A phenylalanine on one of the target's helices presents its ring to the binder, near a hydrophobic stretch of strands and a few acidic side chains. The target is a transglutaminase-like superfamily protein from an unclassified Sphingomonas, possibly a single domain of it, and the binder is a 126-residue nanobody. All structures and all gains or losses in binding here come from computation, with nothing measured.

Target sequence: MRRATTALTMGPLRQALVIEAAASLLAARLRLRLQPFGRIMAGLGRFVPPTPVDAPLPVDLVRRRRIAQVRWAIEVAAPLMPFRAVCLQRSLAGRAMLARRGIDAILHFGGTVNAGAPDGEHAWLTADGIGVAGYPIDPATVEIGRIVPPGWP

Starting nanobody: DVQLVESGGGLVQAGGSLRVSCAASGRTLDIVAMGWFRQAPGKEREFVAAINVFFGITYYADSVKGRFTISRDSAKNTVYLQMNSLKPEDTAVYYCAARSGFPGLGPLVAGKVDYWGQGTQVTVSS

Predicted structure:
């Protein structure tokens, strides 16, 4: 309940970010319940294999701050939701928030190499190489693919 | 709902090859993984191979690695199992399996299979 109290006493700008994140988390949950999974995934972008090394990106402090705000807002909002916000829901919410800010993000999918663990699958989101949602990641996770925006190479 | 129809089973001599296929119809956009299980008489149903629909990642049982290849034709919603270097112990009913819904991005586990086909018999004679 400390996070709920903090959310209610923070300034209006931070309250707006948390409300946006909560709405985005709810929207992600509703899409996953109401639409076929394949339709949701096809609408997100292009499926590509993981790259061995990501290309370096220029440092942009304003973009980094916006990415950090989205990450923070999701971290604050997720425990306040009346449902369990799992890694894919958090990643979809973060992607939507970043898209509204003109920031493209990469949605990653992975799994454990050791078959037999329940739900060894994990999703996470990055923007400009920065983790946004779905962290921490189990070190045993192997990335199996990613969804990049449609215009990306 | 999803319907799975297997075809291509039959009798083949040891060392030979056979390709079985499984066509999916209905709500196929819900499918996240497809694959094959087999059941020999008097034995438990066992995993053979699976393919992830989105990324094309394949999984194989140790007993078939290097001999069997799973592939998918997304336009036809059909998966294939190419079985090479067949052995008499490969004799079984081969069942197509599909997993739907979220999250579905891993090896197929029998308890998490949402749809089964009726099966197709593969018999390998010595």
């Amino acid at each position: 309940m400390r996070r709920a109290t903090t959310a209610l006493t923070m300034g209006p700008l931070r309250q707006a970010l948390v409300i946006e994140a909560a709405a985005s988390l709810l929207a992600a949950r509703l899409r996953l319940r109401l639409q076929p999974f394949g339709r949701i995934m096809a609408g997100l972008g292009r499926f590509v294999p993981p790259t061995p090394v990501d290309a370096p990106l220029p440092v942009d402090l304003v973009r980094r701050r916006r990415i950090a705000q989205v990450r923070w807002a999701i971290e604050v909002a997720a425990p306040l939701m009346p449902f369990r916000a799992v890694c894919l829901q958090r990643s979809l919410a973060g992607r939507a928030m970043l898209a509204r800010r003109g920031i493209d993000a990469i949605l990653h999918f992975g799994g454990t190499v050791n078959a037999g663990a329940p739900d060894g699958e994990h999703a996470w989101l990055t923007a400009d190489g920065i983790g946004v949602a779905g962290y921490p990641i189990d070190p045993a996770t192997v990335e199996i693919g990613r969804i990049v925006p449609p215009g990306w190479p | 709902d999803v319907q799975l129809v297997e075809s291509g089973g039959g009798l083949v001599q040891a060392g030979g090859s056979l390709r079985v296929s499984c066509a999916a119809s209905g709500r196929t956009l819900d499918i996240v993984a497809m694959g094959w299980f087999r059941q020999a008489p008097g034995k438990e149903r066992e995993f053979v191979a699976a393919i992830n629909v989105f990324f094309g990642i394949t999984y194989y049982a140790d007993s078939v690695k290097g001999r069997f290849t799973i592939s998918r034709d997304s336009a036809k919603n059909t998966v294939y199992l190419q079985m090479n270097s067949l052995k008499p112990e490969d004799t079984a009913v081969y069942y197509c399996a599909a997993r739907s819904g979220f999250p579905g991005l891993g090896p197929l586990v029998a308890g998490k299979v949402d749809y089964w086909g009726q099966g197709t018999q593969v018999t390998v004679s010595s």

Numbering runs sequentially along each chain, without an antibody scheme, and substitutions are always in the binder. The phenylalanine is target F37, initially met by binder V32 in CDR1 and F54 in CDR2. Binder F55 lies against the target's strands, while CDR3 contributes hydrophobic contacts and salt bridges from R99 and K112 to target D119. This design is the first reference, and any mutant that outranks the reference replaces it.

F102K+L105D+A110P ranks far lower. In the reference, binder F102 rests on target L88 and binder L105 on target I144, while binder A110 has no steady partner. The mutant yields no reliable pose. Two hydrophobic CDR3 contacts are exchanged for charges at once, so the cause cannot be assigned from this mutant alone.

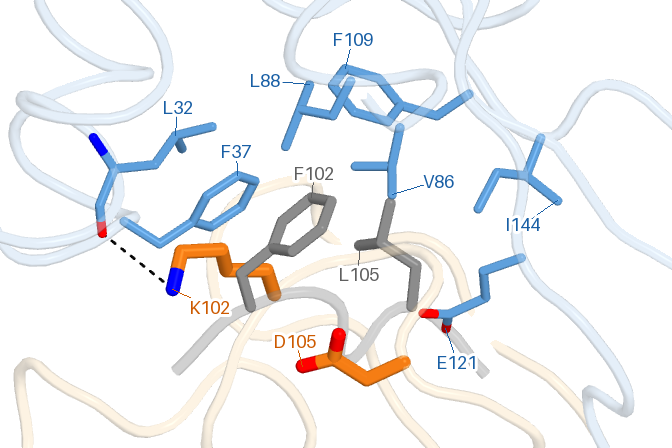
F102K+L105D near target F37, L88, E121 and I144, with old side chains in gray, new ones in orange and target residues in blue. Each close-up shows one of several predicted models, with close polar atoms joined by dashes; a bond that most other predictions lack is treated as absent in the text.

L105D alone also ranks far below the reference. The leucine's contact with target I144 gives way to a complex that cannot be placed with confidence. In this pose an aspartate would sit by a hydrophobic surface, with acidic target D119 and E121 nearby, which plausibly disfavors it. This substitution is enough to account for the previous result.

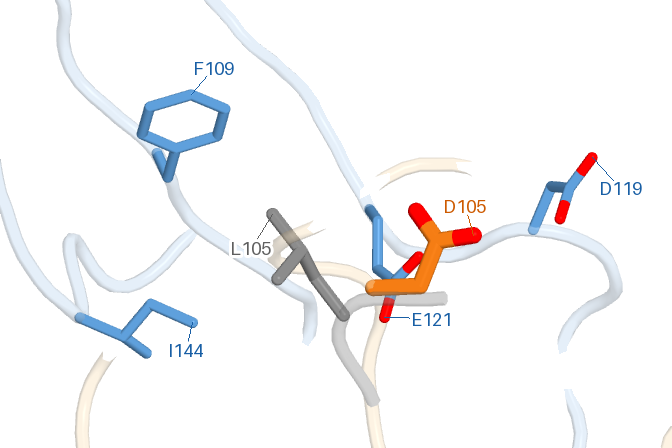
L105D laid onto the reference pose, with target F109, D119, E121 and I144.

With I57V+F102K+A110P, the design ranks far higher. Binder I57 only grazes target I144, whereas the smaller valine settles against it. Binder K102 gives up the contact with target L88, and neither it nor P110 has a steady partner. The pose shifts: binder D30 now hydrogen bonds to the backbone of target F37, and the binder's framework F47 meets target A117 and P118. The gain may come from this reseating, though no single substitution can be credited. All three are carried into the new reference.

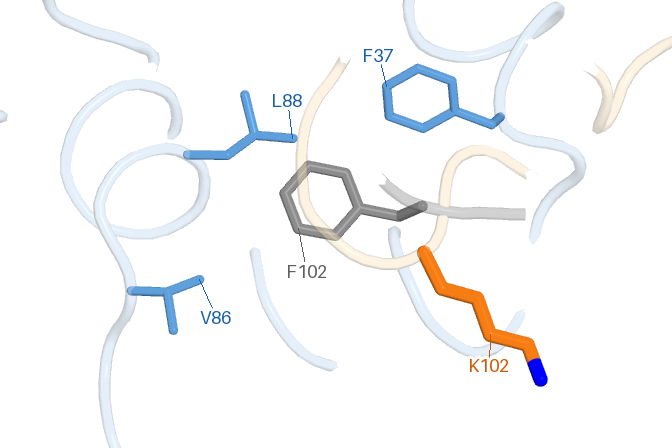
F102K with target F37, V86 and L88.

F55K+R99Q+L105Y falls far down the ranking. In the reference, binder F55 lies among target F47, F109, I144, G145 and R146. Binder R99 now pairs with target E121, and binder L105 touches target F37 and F109. No dependable pose emerges for the mutant. A lysine in a largely hydrophobic site, a lost charge pair and a bulkier ring at 105 could each contribute.

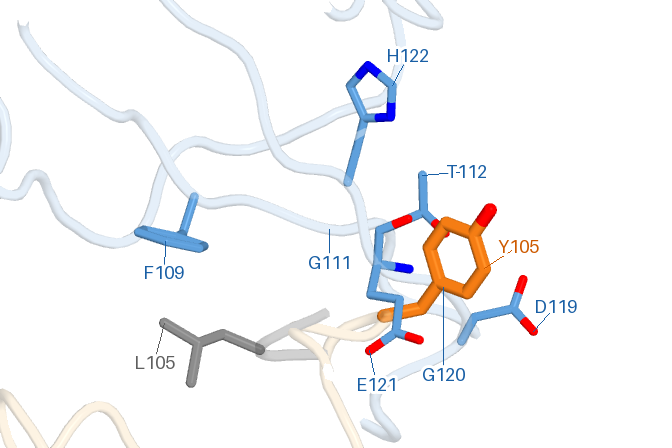
L105Y laid onto the reference pose, with target F109, D119, E121 and H122.

L29P+D30M+F54W likewise ranks far lower. Binder L29 normally contacts target P36 and makes a backbone hydrogen bond with target G38, next to the bond from binder D30 to the target F37 backbone. Binder F54 fits among target F37, G38, M41 and F47. The mutant's placement is uncertain. Proline lacks a backbone NH, methionine cannot replace a carboxylate, and tryptophan may be too large, so several explanations remain open.

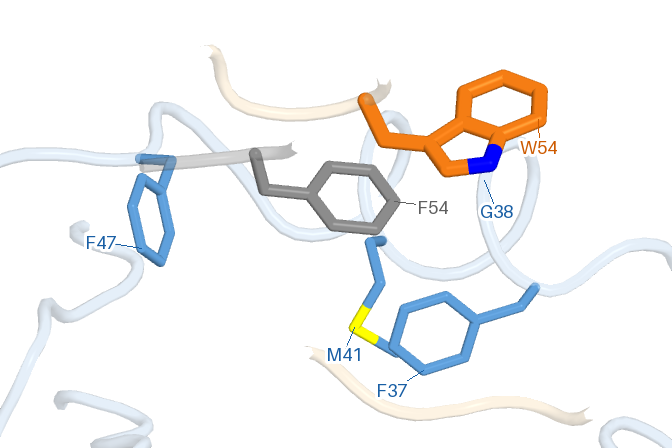
F54W with target F37, G38, M41 and F47.

D30I+F54V+R99I ranks far beneath the reference, again without a trustworthy pose. Isoleucines replace the polar binder residues that engage the target F37 backbone and E121, and valine offers much less surface than F54 to the target helix. Both a larger and a smaller residue at 54 now appear in low-ranking mutants, which suggests a close fit without isolating it.

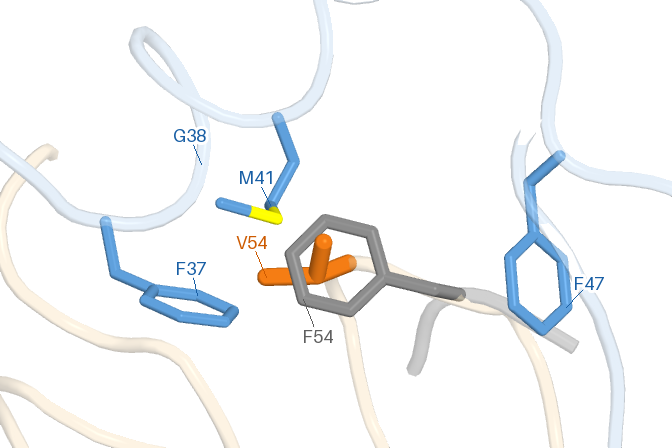
F54V with target F37, G38, M41 and F47.

For V32G+F55D+P107Y the rank is far lower, and the model settles on no clear arrangement. Glycine removes the binder side chain that leans on target F37. Aspartate puts a charge where the binder F55 ring covers the strands, and tyrosine replaces a proline that rests on target P118. Burying the aspartate seems costly, but its share is unknown.

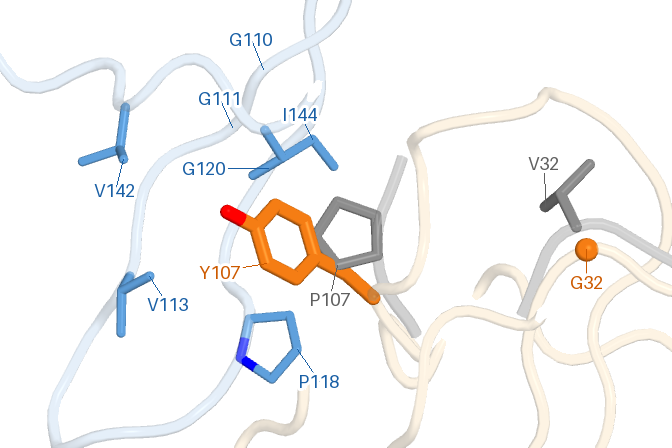
P107Y+V32G with target V113, P118, V142 and I144.

L105D, made on the current reference, ranks far lower. The leucine here lies against target F37 and F109, and the aspartate mutant has no convincing pose. With the rest of this loop unchanged, position 105 appears to face a hydrophobic surface that offers little to a carboxylate.

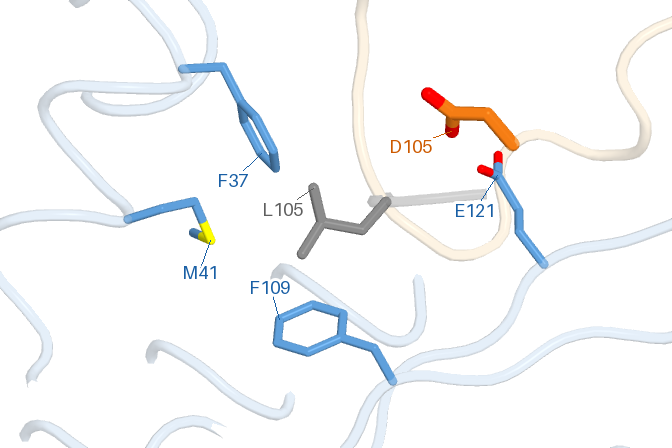
L105D laid onto the reference pose, with target F37, M41, F109 and E121.

P103R ranks higher. Both the old proline and the new arginine merely brush target E121, and the one added contact lies elsewhere, between binder D62 and target A115. A positive charge near the glutamate or a freer CDR3 backbone might help, but the contacts do not explain the gain. R103 joins the reference.

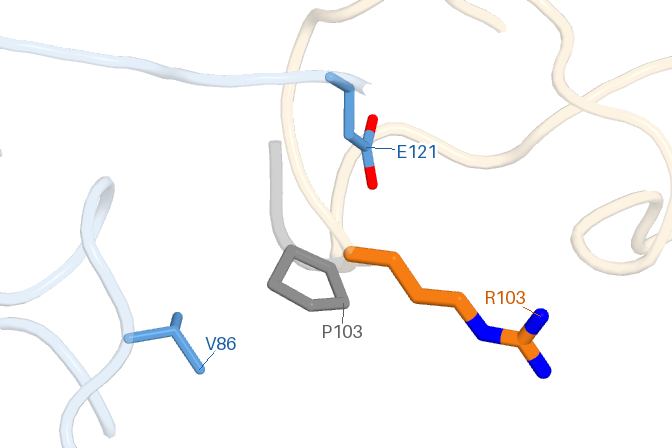
P103R with target V86 and E121.

Y59K+R99L+L108P drops far below this reference. Binder Y59 covers target V113 and P118, while the lysine finds no steady partner. Leucine at 99 loses the salt bridge and hardly reaches target E121, and proline at 108 loses a marginal touch on target P118. The pose moves, and binder D62 leaves target A115. The losses at 59 and 99 look the most consequential, although the three are not separated.

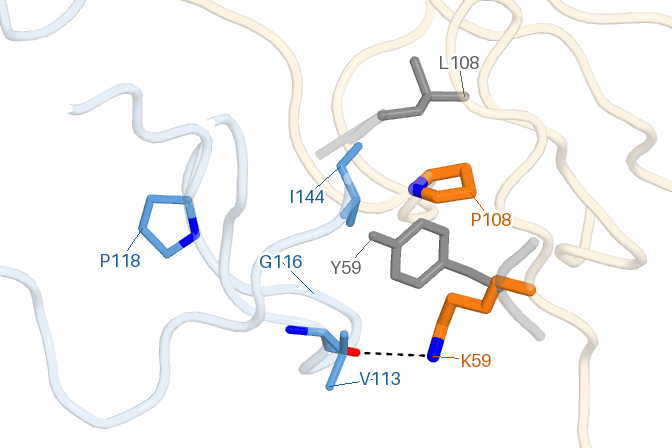
Y59K+L108P with target V113, G116, P118 and I144.

N52L+Y59R+P110D also ranks far lower. Binder N52 sits against target I144, but the leucine only skims I144 and P118. Arginine at 59 reaches target A117 in place of V113 and P118, and aspartate at 110 loses the proline's faint contact with P118. Binder F47 comes off target P118 too, and binder D62 off A115. Neither long cationic side chain at 59 reproduces the tyrosine's contacts, suggesting that this patch suits a flat ring.

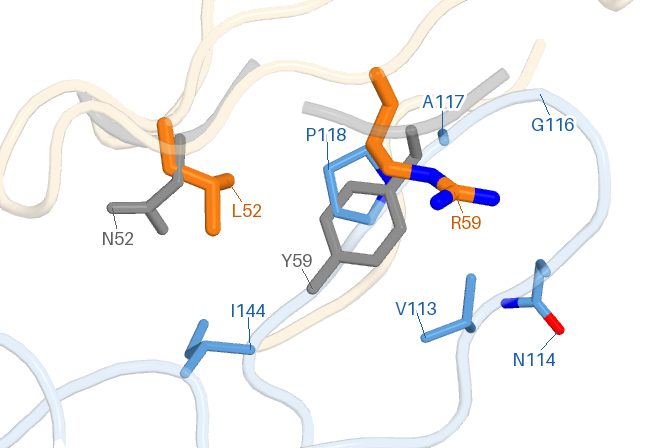
Y59R+N52L with target V113, A117, P118 and I144.

P107W ranks about level with the reference. The proline touches target P118 and E121. Tryptophan keeps these, extends to target G110, G111, G120 and I144, and hydrogen bonds to the G110 and G120 backbones. Binder K102 gains bonds to the target R33 and Q35 backbones, while binder L105 trades target F109 for L88. The broader contact brings no predicted gain in binding, perhaps because rearranging the loop offsets it, and P107 stays.

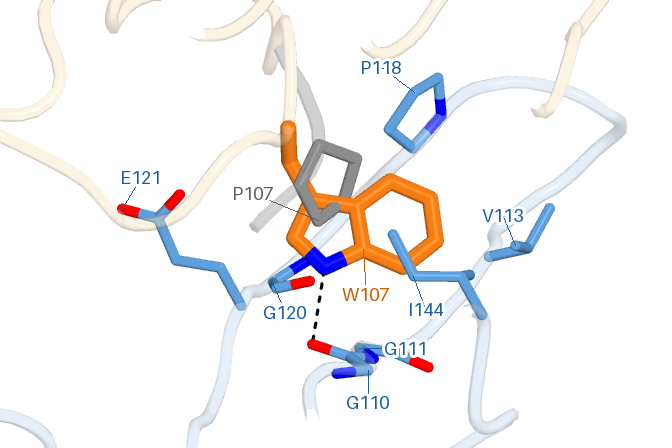
P107W with target G110, G111, P118, G120, E121 and I144.

L105D+P107E+L108P ranks higher than the reference. The pose shifts, and binder position 105 leaves target F37 and F109 to form a salt bridge with target R33. Binder E107 gives up target P118 and E121 and lightly touches target R29, while binder P108 rests on target V86. Binder K102 now lies on target F37 and bonds to the Q35 backbone. Binder F47 adds target G116, and binder D62 loses A115.

The aspartate that ranks far lower on its own thus has a cationic partner here. The substitutions at 107 and 108 probably let CDR3 turn toward the arginine-bearing helix, though their roles are not isolated. All three enter the reference.

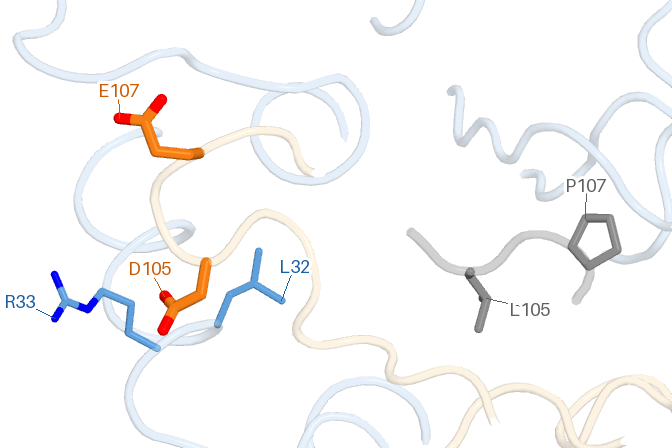
L105D+P107E with target L32 and R33, the previous binder laid onto the new pose.

L29E+R99Q+D105P ranks lower. Binder E29 keeps the leucine's contacts with target P36 and G38 and adds a salt bridge to target R39. Binder Q99 reduces the salt bridge with target E121 to a hydrogen bond. Proline at 105 abandons target R33 for C87 and L88, and binder K102 slips off target F37. The new charge pair in CDR1 apparently cannot make up for what CDR3 loses.

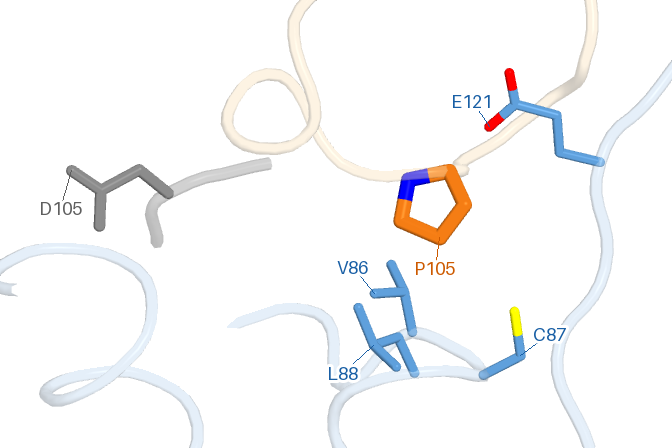
D105P with target V86, C87, L88 and E121, the previous binder laid onto the new pose.

F55L+V57I+G106D comes in far lower. Leucine at 55 keeps target F47 but moves toward V48 and P49, leaving F109, I144, G145 and R146. Isoleucine at 57 still contacts target I144, and aspartate at 106 loses the glycine's slight touch on target Q89. Binder F54 also parts from target G38, and binder K102 from target F37 and the L32 backbone. The interface appears to loosen along both strands and helix.

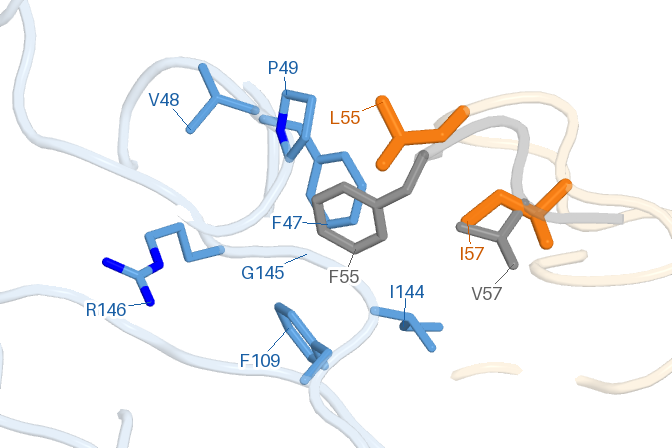
F55L+V57I with target F47, V48, P49, F109, I144, G145 and R146.

F55L by itself ranks lower, by less than the triple mutant. The leucine touches target F47, V48, P49 and G145 but misses F109, I144 and R146. Binder V57 loses target I144 and binder F54 loses G38, although binder K102 picks up target P36. Hydrophobicity alone seems insufficient: the phenyl ring probably spans the site and helps seat its neighbors. The larger drop in the triple mutant implies a further cost from V57I, G106D or both.

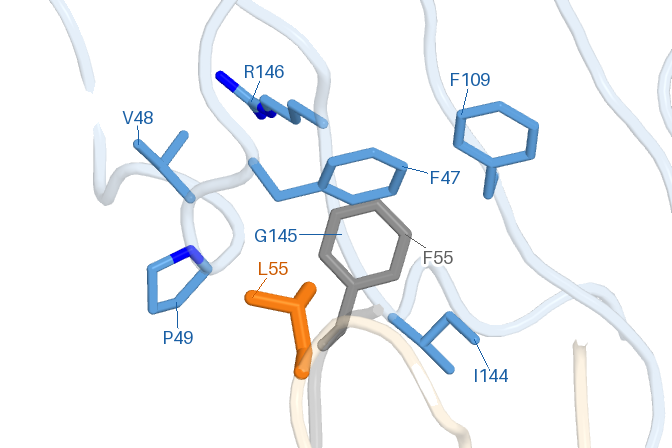
F55L with target F47, V48, P49, F109, I144, G145 and R146.

D105E leaves the rank essentially unchanged. The longer side chain forms its salt bridge with target R29 instead of R33, and binder K102 adds a contact with target P36. In this loop arrangement either acid can evidently find an arginine. The reference keeps D105.

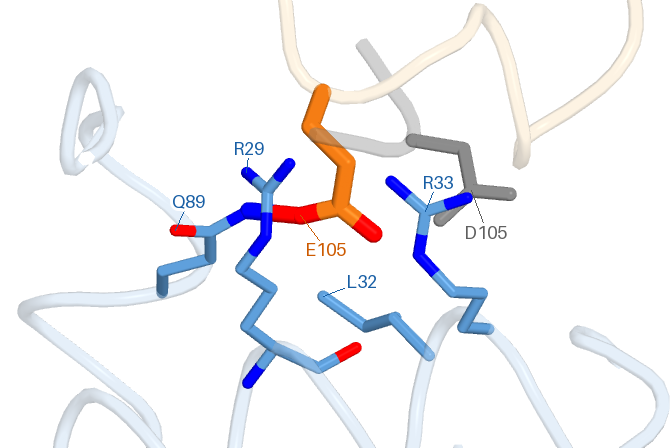
D105E with target R29, L32, R33 and Q89.

The best design overall carries I57V+F102K+P103R+L105D+P107E+L108P+A110P. It ranks far higher than the start, and its interface is predicted with confidence.

Final nanobody: DVQLVESGGGLVQAGGSLRVSCAASGRTLDIVAMGWFRQAPGKEREFVAAINVFFGVTYYADSVKGRFTISRDSAKNTVYLQMNSLKPEDTAVYYCAARSGKRGDGEPVPGKVDYWGQGTQVTVSS

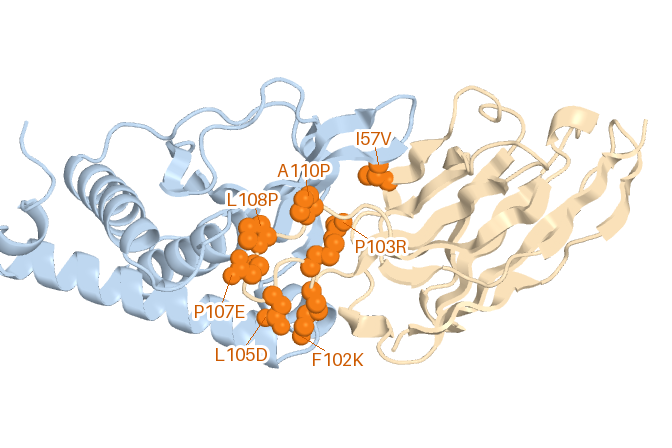
The final complex, with the target in pale blue, the binder in pale orange and side chains that differ from the start as orange spheres.

For this target, the predictions favor a pair of aromatic rings in CDR2. Binder F55 spans target F47, F109 and I144 through R146, and has the clearest support, since even leucine ranks lower. Binder F54 covers target F37, G38, M41 and F47. Around them, compact binder N52 and V57 meet target I144, while binder Y59 and framework F47 cover the P118 region. CDR1 holds the helix through hydrogen bonds from binder L29 and D30 to the target backbone, with V32 against target F37. Apart from position 55, these preferences rest on contacts and combined substitutions.

In CDR3, the predictions favor arginine at 99 opposite target E121, arginine at 103 for reasons that remain unclear, and lysine at 102 along the target backbone at L32 and Q35. Position 105 depends on its loop. It suits leucine when facing the hydrophobic surface, and either acid when E107 and P108 accompany it and target R29 or R33 is within reach. The changes to avoid are charges at 55 or 59, resizing the ring at 54, removing the charge at 99, and placing an acid at 105 without a cationic partner.